Student: Which surface of the target does this binder cover?

Tutor: The target is a mannosyl-glycoprotein endo-beta-N-acetylglucosaminidase from Cytophagales. The 91-residue minibinder covers two loop segments and an adjoining helix, mainly using its own first and third helices. All structures and binding effects here are computed predictions, not measurements.

Student: The target sequence is: MFGLTVLSGLIAFSQTVIAQTSKKAAASGLAKKASEKRPPVFPTFQSEAQLRQAVYDSAATFVGKTEKTNQNDGAWIAAINRFNHLPKNAHYCASAFYYVHAINGVKLPVVGVGMVRSYFSQAKNIIYKRNGRGNQRIGKKPGRMDAVSIFASHVEGIAQDRYDPDEDDRVKCIGFNTTGGKGTKGGCYINYRRTAEIKMIANWITPYFTSLQSTSI

The starting binder is: MSEEEKDEEKDRLEDEAEDRYFRLMVAALKDPSKEKYEEILRVLERAKKEGILSPDNVKQKIYLVNYQWEGVEKGEYDPKNDDKFGLPEEE

Computed backbone of the complex, before any changes:
């Protein structure tokens, strides 16, 4: 049903609706186990770069959306938080970060998706630490939609294909629950962040994509 | 103690409080009980009283804690069905 009526701009939308519908059906306990009616309608990514771009593109549809009264309010924020089973006016930088992955079928293996620390609590995923050493085994420089820890408790995604914190003094990031400069309301923005302000960078996408390749073999 | 050392100590205490909150919340999400949620609230009030976490930070955390406990009390949260209260689906 959804696949034909929701082809282009609705693929991400269909992915979200199908996932939520499946959860509700399972939660009700009355859903017919029609053997999982149809497989989830998520795109098959041909490359890690495609996956990173899809997650970023989903986040980018929110750029310029603002809070109604600077109180974490607005229908779009409430919808993101509701998707994640969080209260409607919760701080949403982490919730939105998870959301844009989830609607592309990328379920990040974190506990407490609305908490910033969830994205920086697994050493194997930390590829950069200020005043320390990140995990070298992934073997990649930071890239698009890697998670960035900044400020006391804030997470954003890298908004460019390449970034080297050892050589570059700043990086574009796409962030929720932040501002775009003086006088702007809180919302979703693309900002430059100084490398000196970044505490950690986590790569969740490379291990996820690698695990997909392993299961198809 | 220099101003830099005081700032570093403040940052360390804040980071420790955030980490403790995080671990307590994860435990409560996985296996909820009234006692766990009450402990989180006590930890948060102490952190606010001691000036380690800002009042606005604590207010947001209490908002989340109360929301999750309300769901548990109403029978809307079930650890066996972990698609609620910000838990990712496990596969």
């Amino acid at each position: 049903m959804f696949g034909l009526t929701v082809l282009s701009g609705l693929i991400a939308f269909s992915q979200t609706v199908i996932a939520q519908t499946s959860k509700k059906a399972a939660a009700s306990g009355l859903a017919k186990k029609a053997s999982e009616k149809r497989p989830p309608v998520f795109p098959t990514f041909q490359s890690e770069a495609q996956l990173r771009q899809a997650v970023y593109d989903s986040a980018a549809t929110f750029v310029g959306k603002t809070e109604k009264t600077n109180q974490n309010d607005g229908a779009w924020i409430a919808a993101i938080n509701r998707f994640n089973h969080l209260p409607k006016n919760a701080h949403y930088c982490a919730s939105a970060f998870y959301y844009v992955h989830a609607i592309n079928g990328v379920k990040l293996p974190v506990v407490g998706v609305g908490m910033v620390r969830s994205y920086f609590s697994q050493a194997k995923n930390i590829i950069y630490k200020r005043n320390g050493r990140g995990n070298q085994r992934i073997g990649k420089k930071p890239g698009r939609m890697d998670a960035v820890s900044i400020f006391a408790s804030h997470v954003e995604g890298i908004a460019q294909d390449r970034y080297d914190p050892d050589e570059d003094d700043r990086v574009k990031c796409i962030g929720f629950n932040t501002t775009g400069g003086k006088g702007t309301k809180g919302g979703c923005y693309i900002n430059y962040r100084r490398t000196a302000e970044i505490k950690m960078i986590a790569n969740w996408i490379t291990p996820y994509f690698t695990s997909l390749q392993s299961t198809s073999i | 103690m220099s101003e830099e050392e005081k700032d570093e100590e403040k940052d360390r205490l804040e980071d420790e409080a955030e980490d403790r909150y995080f671990r307590l919340m994860v435990a409560a999400l996985k296996d909820p009980s009234k006692e766990k949620y009450e402990e989180i609230l006590r930890v948060l009030e102490r952190a606010k009283k001691e000036g380690i976490l800002s009042p606005d930070n604590v207010k947001q955390k209490i908002y989340l804690v109360n929301y999750q406990w309300e769901g548990v009390e109403k029978g809307e949260y079930d650890p066996k069905n972990d698609d609620k209260f910000g838990l990712p689906e496990e596969e």

Each step mutates the incumbent, the best binder so far, and is compared with it. What do Leu29Gln and Tyr63Arg do?

Tutor: Predicted affinity decreases. In helix 3, Arg63 keeps tyrosine's contact with target Pro87 and its hydrogen bond to the Asn89 backbone, but stops packing against Asn89 and Ala90. A ring may suit that loop better, though the pose shifts and position 29, at the interface's edge, changes too.

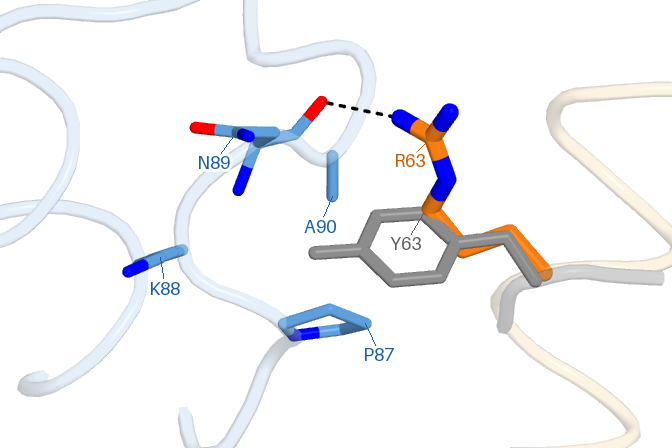
Tyr63Arg, with the old side chain gray and the new orange, beside target Pro87, Asn89 and Ala90 in blue. The close-ups each come from a single predicted structure, whose polar contacts are dashed; some don't hold up in repeat predictions, and the text doesn't count them.

Student: What about Asp82Pro, in the binder's loop?

Tutor: Predicted affinity increases, making this the incumbent. Aspartate has no lasting contact, whereas Pro82, in a shifted pose, rests against target Val111 and forms a backbone-to-backbone hydrogen bond with Gly112. Its nonpolar ring plausibly suits the valine and steadies the loop.

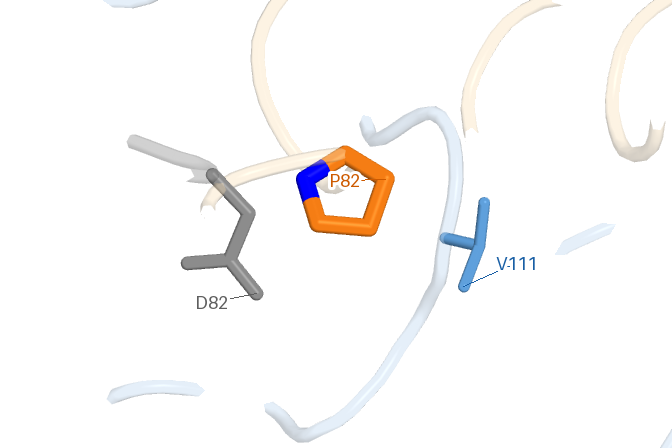
Asp82Pro near target Val111, with the old binder overlaid on the new pose.

Student: And Phe22Trp and Val26Tyr in helix 1, with Asp83Ile in the loop?

Tutor: The modelled interaction gets much weaker. In the incumbent, Phe22 lies against target Met115, Arg117, Ser118 and Ser121, Val26 meets target Val111, and Asp83 bonds to target Val113 through the backbone. Larger rings might crowd the site, but the variant has no reliable pose to explain the result.

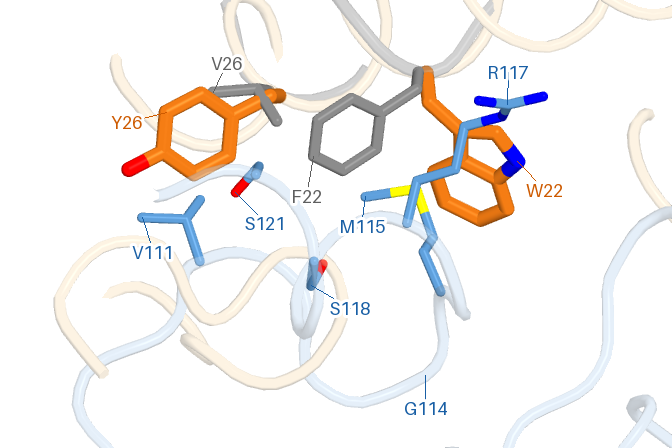
Phe22Trp and Val26Tyr placed on the earlier pose, near target Val111, Met115 and Arg117.

Student: What if Phe22Trp comes with Tyr67Ile?

Tutor: The predicted effect is strongly negative. Trp22 retains phenylalanine's partners and adds a hydrogen bond to target Ser118. In helix 3, however, Tyr67 spans target His85, Leu86 and Pro87, while isoleucine reaches only Pro87. The lost coverage may matter, although neither mutation is isolated.

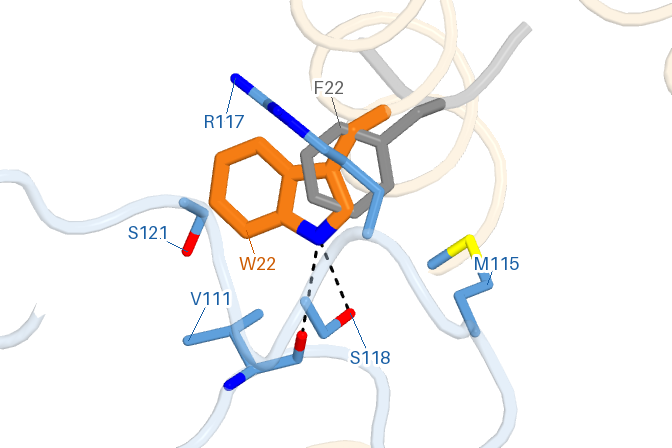
Phe22Trp beside target Met115, Arg117, Ser118 and Ser121.

Student: How do the loop mutations Lys84Glu and Phe85Ile fare?

Tutor: The modelled interaction gets weaker. Lys84 hydrogen-bonds to the target's Phe83 backbone and lies along Asn84 and His85, while binder Phe85 covers target Leu86, Gly112, Gly114 and Met115. Both replacements merely graze the target, suggesting a loosened loop.

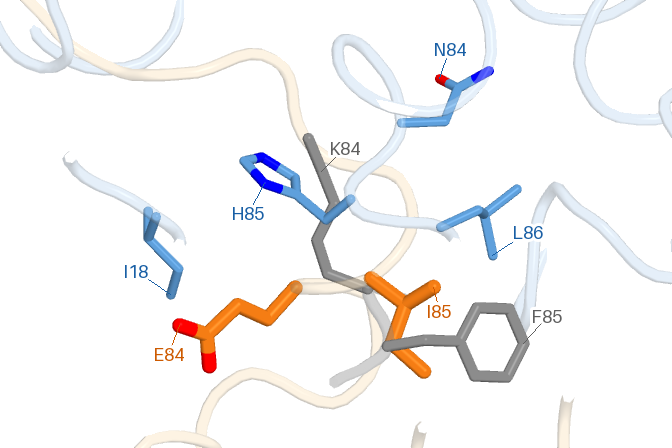
Phe85Ile and Lys84Glu near target Asn84, His85 and Leu86, with the old binder overlaid on the new pose.

Student: What happens with Tyr63Arg and Lys84Ile?

Tutor: Predicted affinity decreases sharply. Arg63 bonds to the target's Asn89 backbone but lacks tyrosine's packing, and Ile84 loses lysine's bond to target Phe83. The pose moves, and binder Gln60 loses its bonds to target Asn89 and His91, so the disruption appears to spread.

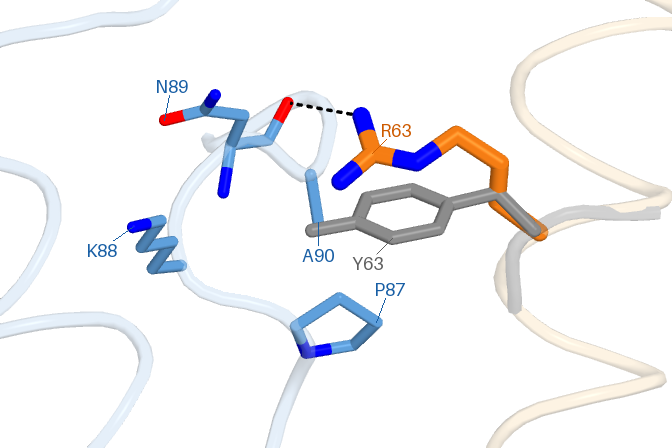
Tyr63Arg beside target Pro87, Lys88, Asn89 and Ala90.

Student: And Asp56Glu, Asp83Asn and Phe85Met together?

Tutor: The predicted effect is positive, and all three enter the incumbent. Asp83 has just its backbone bond to target Val113; Asn83 nestles against that residue and bonds to the backbones of Val110, Gly112 and Val113. Unlike aspartate, its side chain can donate hydrogen bonds, which may outweigh the packing lost with Met85. Position 56, in helix 3, has no steady contact either way, but no single mutation can take the credit.

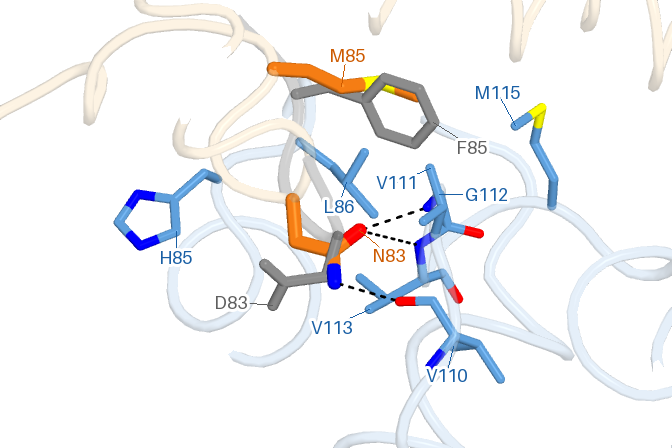
Asp83Asn and Phe85Met with target His85, Leu86, Val110, Gly112 and Val113.

Student: What comes of Tyr67Leu with Glu89Asn?

Tutor: The modelled interaction gets far weaker. Leu67 gives up tyrosine's contacts with target Leu86 and Pro87, and binder Tyr63 slips off target Asn89 and Ala90. In the binder's loop, Asn89 gains a hydrogen bond to target His85, apparently too little to compensate.

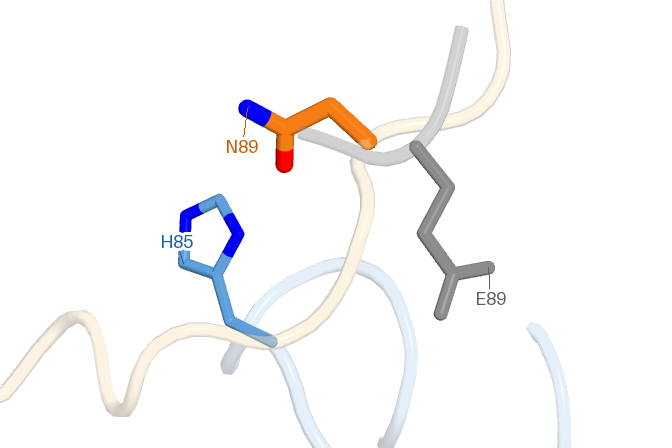
Glu89Asn near target His85, with the old binder overlaid on the new pose.

Student: How about Asp15Trp and Phe22Lys, both in helix 1?

Tutor: Predicted affinity decreases greatly. No dependable pose emerges, so the new contacts are unknown. The mutations remove Asp15's salt bridge to target Arg117 and put a positive charge where a ring meets that arginine; either could be costly.

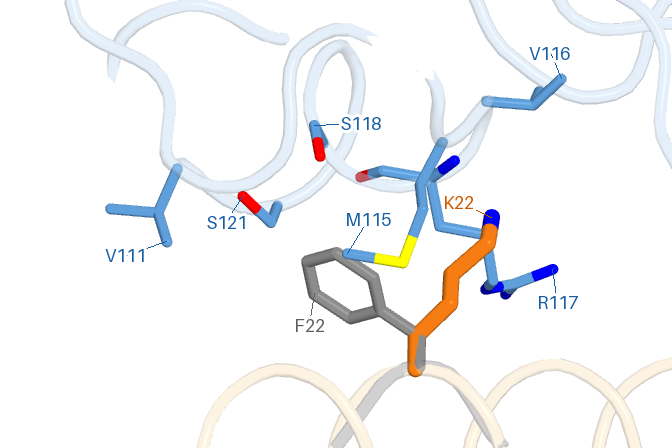
Phe22Lys placed on the earlier pose, near target Met115, Arg117 and Ser118.

Student: What does Glu18Ala do alone?

Tutor: Its predicted effect is negative. Glu18, in helix 1, lies against target Arg117, which alanine scarcely reaches. Binder Asp19 picks up contact with that arginine, yet a long acidic side chain at 18 still seems useful.

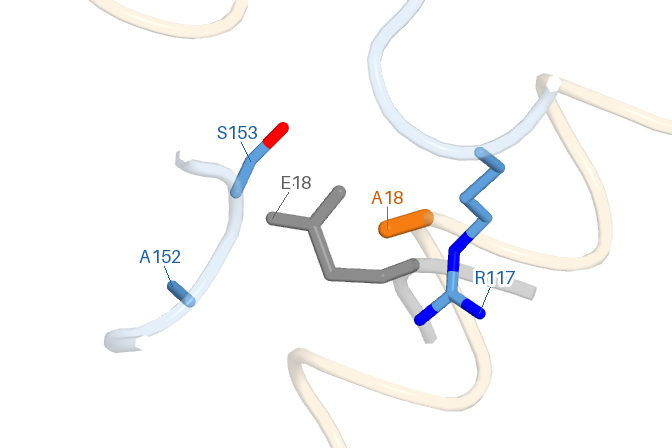
Glu18Ala beside target Arg117, Ala152 and Ser153.

Student: And the step combining Gln60Val with Asn83Trp?

Tutor: The modelled interaction gets much weaker. In helix 3, Val60 still touches target His91 but loses glutamine's hydrogen bonds to that residue's backbone and to Asn72. Trp83 loses asparagine's whole network and only brushes target His85. Both amides probably supply bonding that these replacements cannot reproduce.

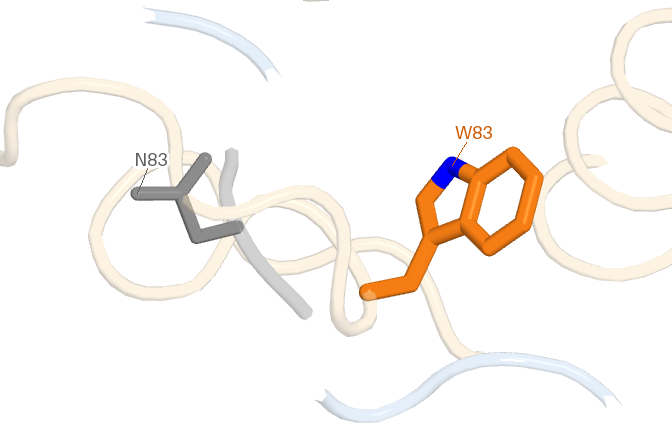
Asn83Trp, with the old binder overlaid on the new pose and no target residue close enough to draw.

Student: What about Asn66His, in helix 3?

Tutor: Predicted affinity is essentially unchanged, and the incumbent stays. Neither side chain makes lasting contact with the target, which probably explains the indifference.

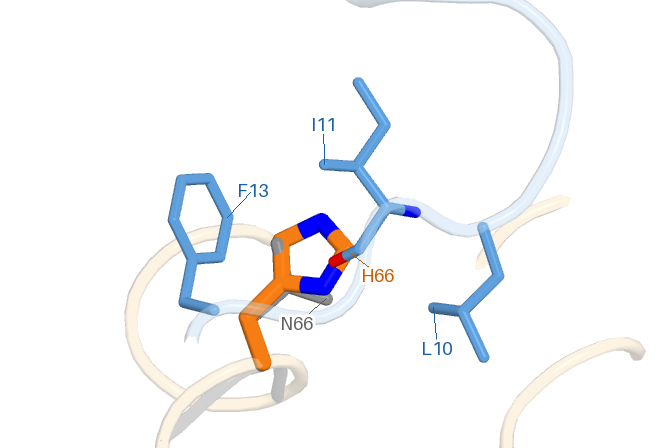
Asn66His with target Leu10, Ile11 and Phe13, the old binder overlaid on the new pose.

Student: How do Phe22His, Asn83Lys and Lys84Leu fare?

Tutor: Predicted affinity decreases. His22 gains hydrogen bonds to target Ser118 but loses contact with Ser121. Lys83 trades asparagine's network for contact with target His85, which Leu84 now hardly reaches. The new bonds seem not to repay those losses.

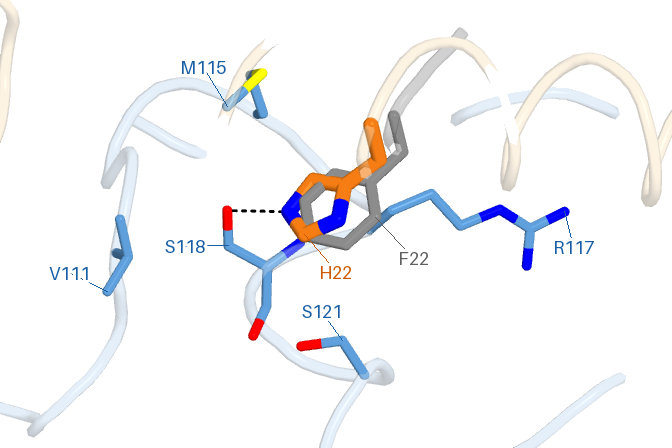
Phe22His beside target Met115, Arg117, Ser118 and Ser121.

Student: What follows from Asp15Leu with Leu29Met?

Tutor: The predicted effect is negative. Met29 settles against target Gly112, which leucine only skims, but Leu15 cannot form the salt bridge to target Arg117. That charge pair is probably worth more than the added packing.

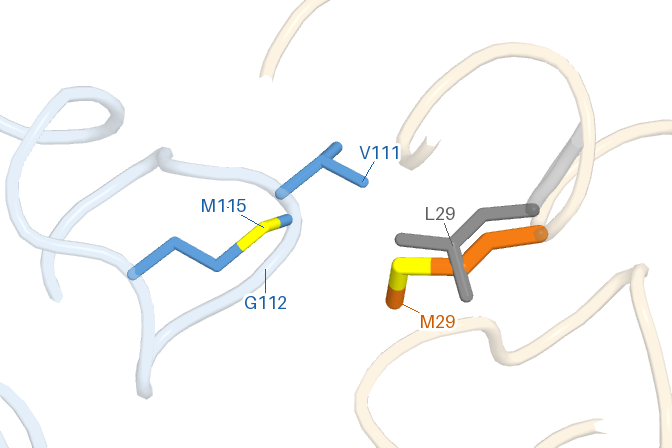
Leu29Met beside target Val111, Gly112 and Met115.

Student: And Glu18Arg with Val26Ile?

Tutor: Predicted affinity decreases steeply. Ile26 makes fuller contact with target Val111 and Met115, but Arg18 largely leaves target Arg117, perhaps through charge repulsion. As the pose shifts, binder Glu14 also loses target Ala152.

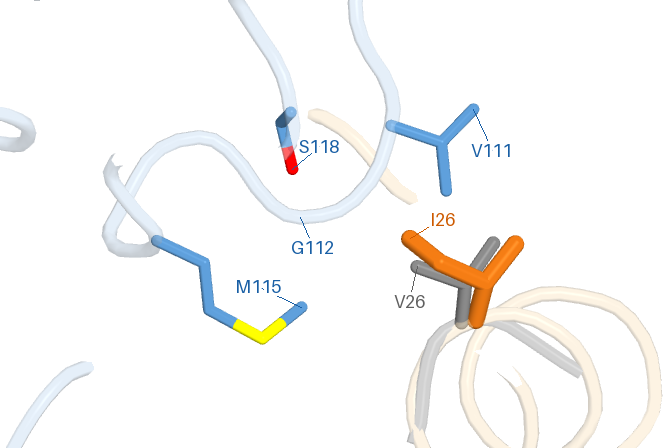
Val26Ile near target Val111 and Met115, with the old binder overlaid on the new pose.

Student: What do Glu18Met and Leu64Phe do?

Tutor: Their predicted effect is strongly negative. Uncharged Met18 only grazes target Arg117, while position 64, in helix 3, switches from target Pro87 to Leu86. The pose changes and binder Asp19 loses a salt bridge to target Arg117, so both lost charge and added bulk may contribute.

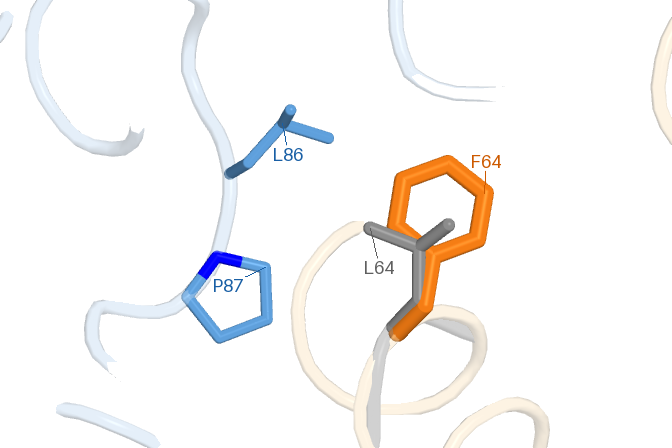
Leu64Phe near target Leu86 and Pro87, with the old binder overlaid on the new pose.

Student: How about Asp7Glu with Glu89Arg?

Tutor: The modelled interaction gets stronger, and both are kept. Glu89 just brushes target Lys88, whereas Arg89 lies against target Arg82 and His85, perhaps helped by its long chain and flat tip. Binder Tyr67 also gains packing on target His85 and a hydrogen bond to its backbone. Position 7, in helix 1, has no steady contact before or after, so Arg89 is the likelier contributor, though it is not isolated.

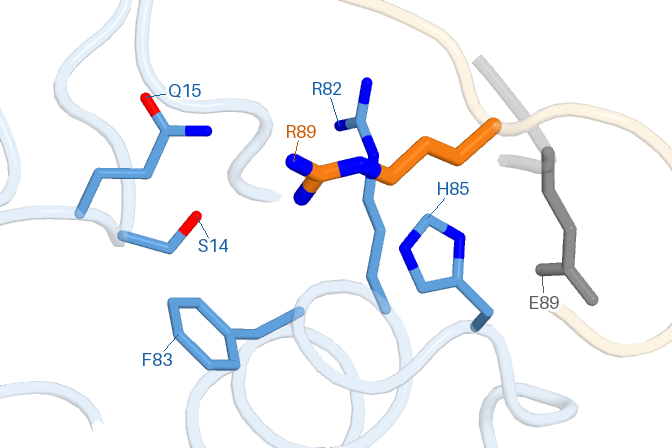
Glu89Arg near target Arg82 and His85, with the old binder overlaid on the new pose.

Student: Which design is best overall?

Tutor: This incumbent, carrying Asp7Glu, Asp56Glu, Asp82Pro, Asp83Asn, Phe85Met and Glu89Arg. Its predicted affinity is far above the starting binder's, and its interface is modelled with confidence.

Its sequence is: MSEEEKEEEKDRLEDEAEDRYFRLMVAALKDPSKEKYEEILRVLERAKKEGILSPENVKQKIYLVNYQWEGVEKGEYDPKNPNKMGLPREE

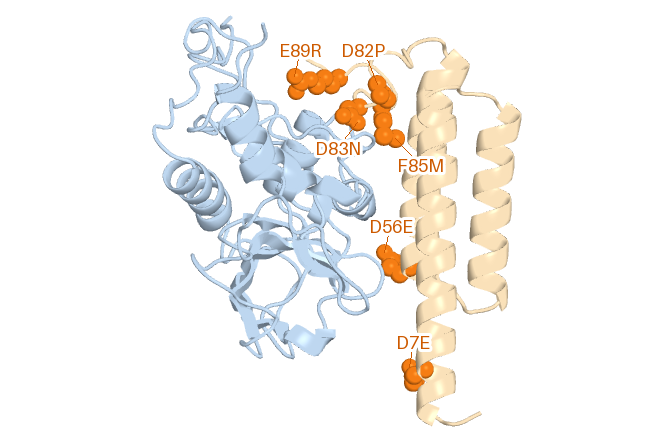
The final complex, with the target pale blue, the binder pale orange and side chains differing from the start as orange spheres.

Student: So what does this target want from a binder?

Tutor: In helix 1, the predictions favor acidic Asp15 and Glu18 facing target Arg117, with nonpolar Phe22 and Met25 against target Met115. In helix 3, they favor Gln60's amide bonding to the target's His91 backbone, and Tyr63, Leu64 and Tyr67 around target Pro87. In the binder's loop, they favor Pro82 against target Val111, Asn83 bonding to the nearby target backbone, and long, basic Lys84 and Arg89 by target His85.

They disfavor removing those acids or amides, replacing the tyrosines with nonaromatic side chains, and exchanging Phe22 for something larger or more polar. Most of that evidence comes from combined mutations, so individual preferences remain inferences.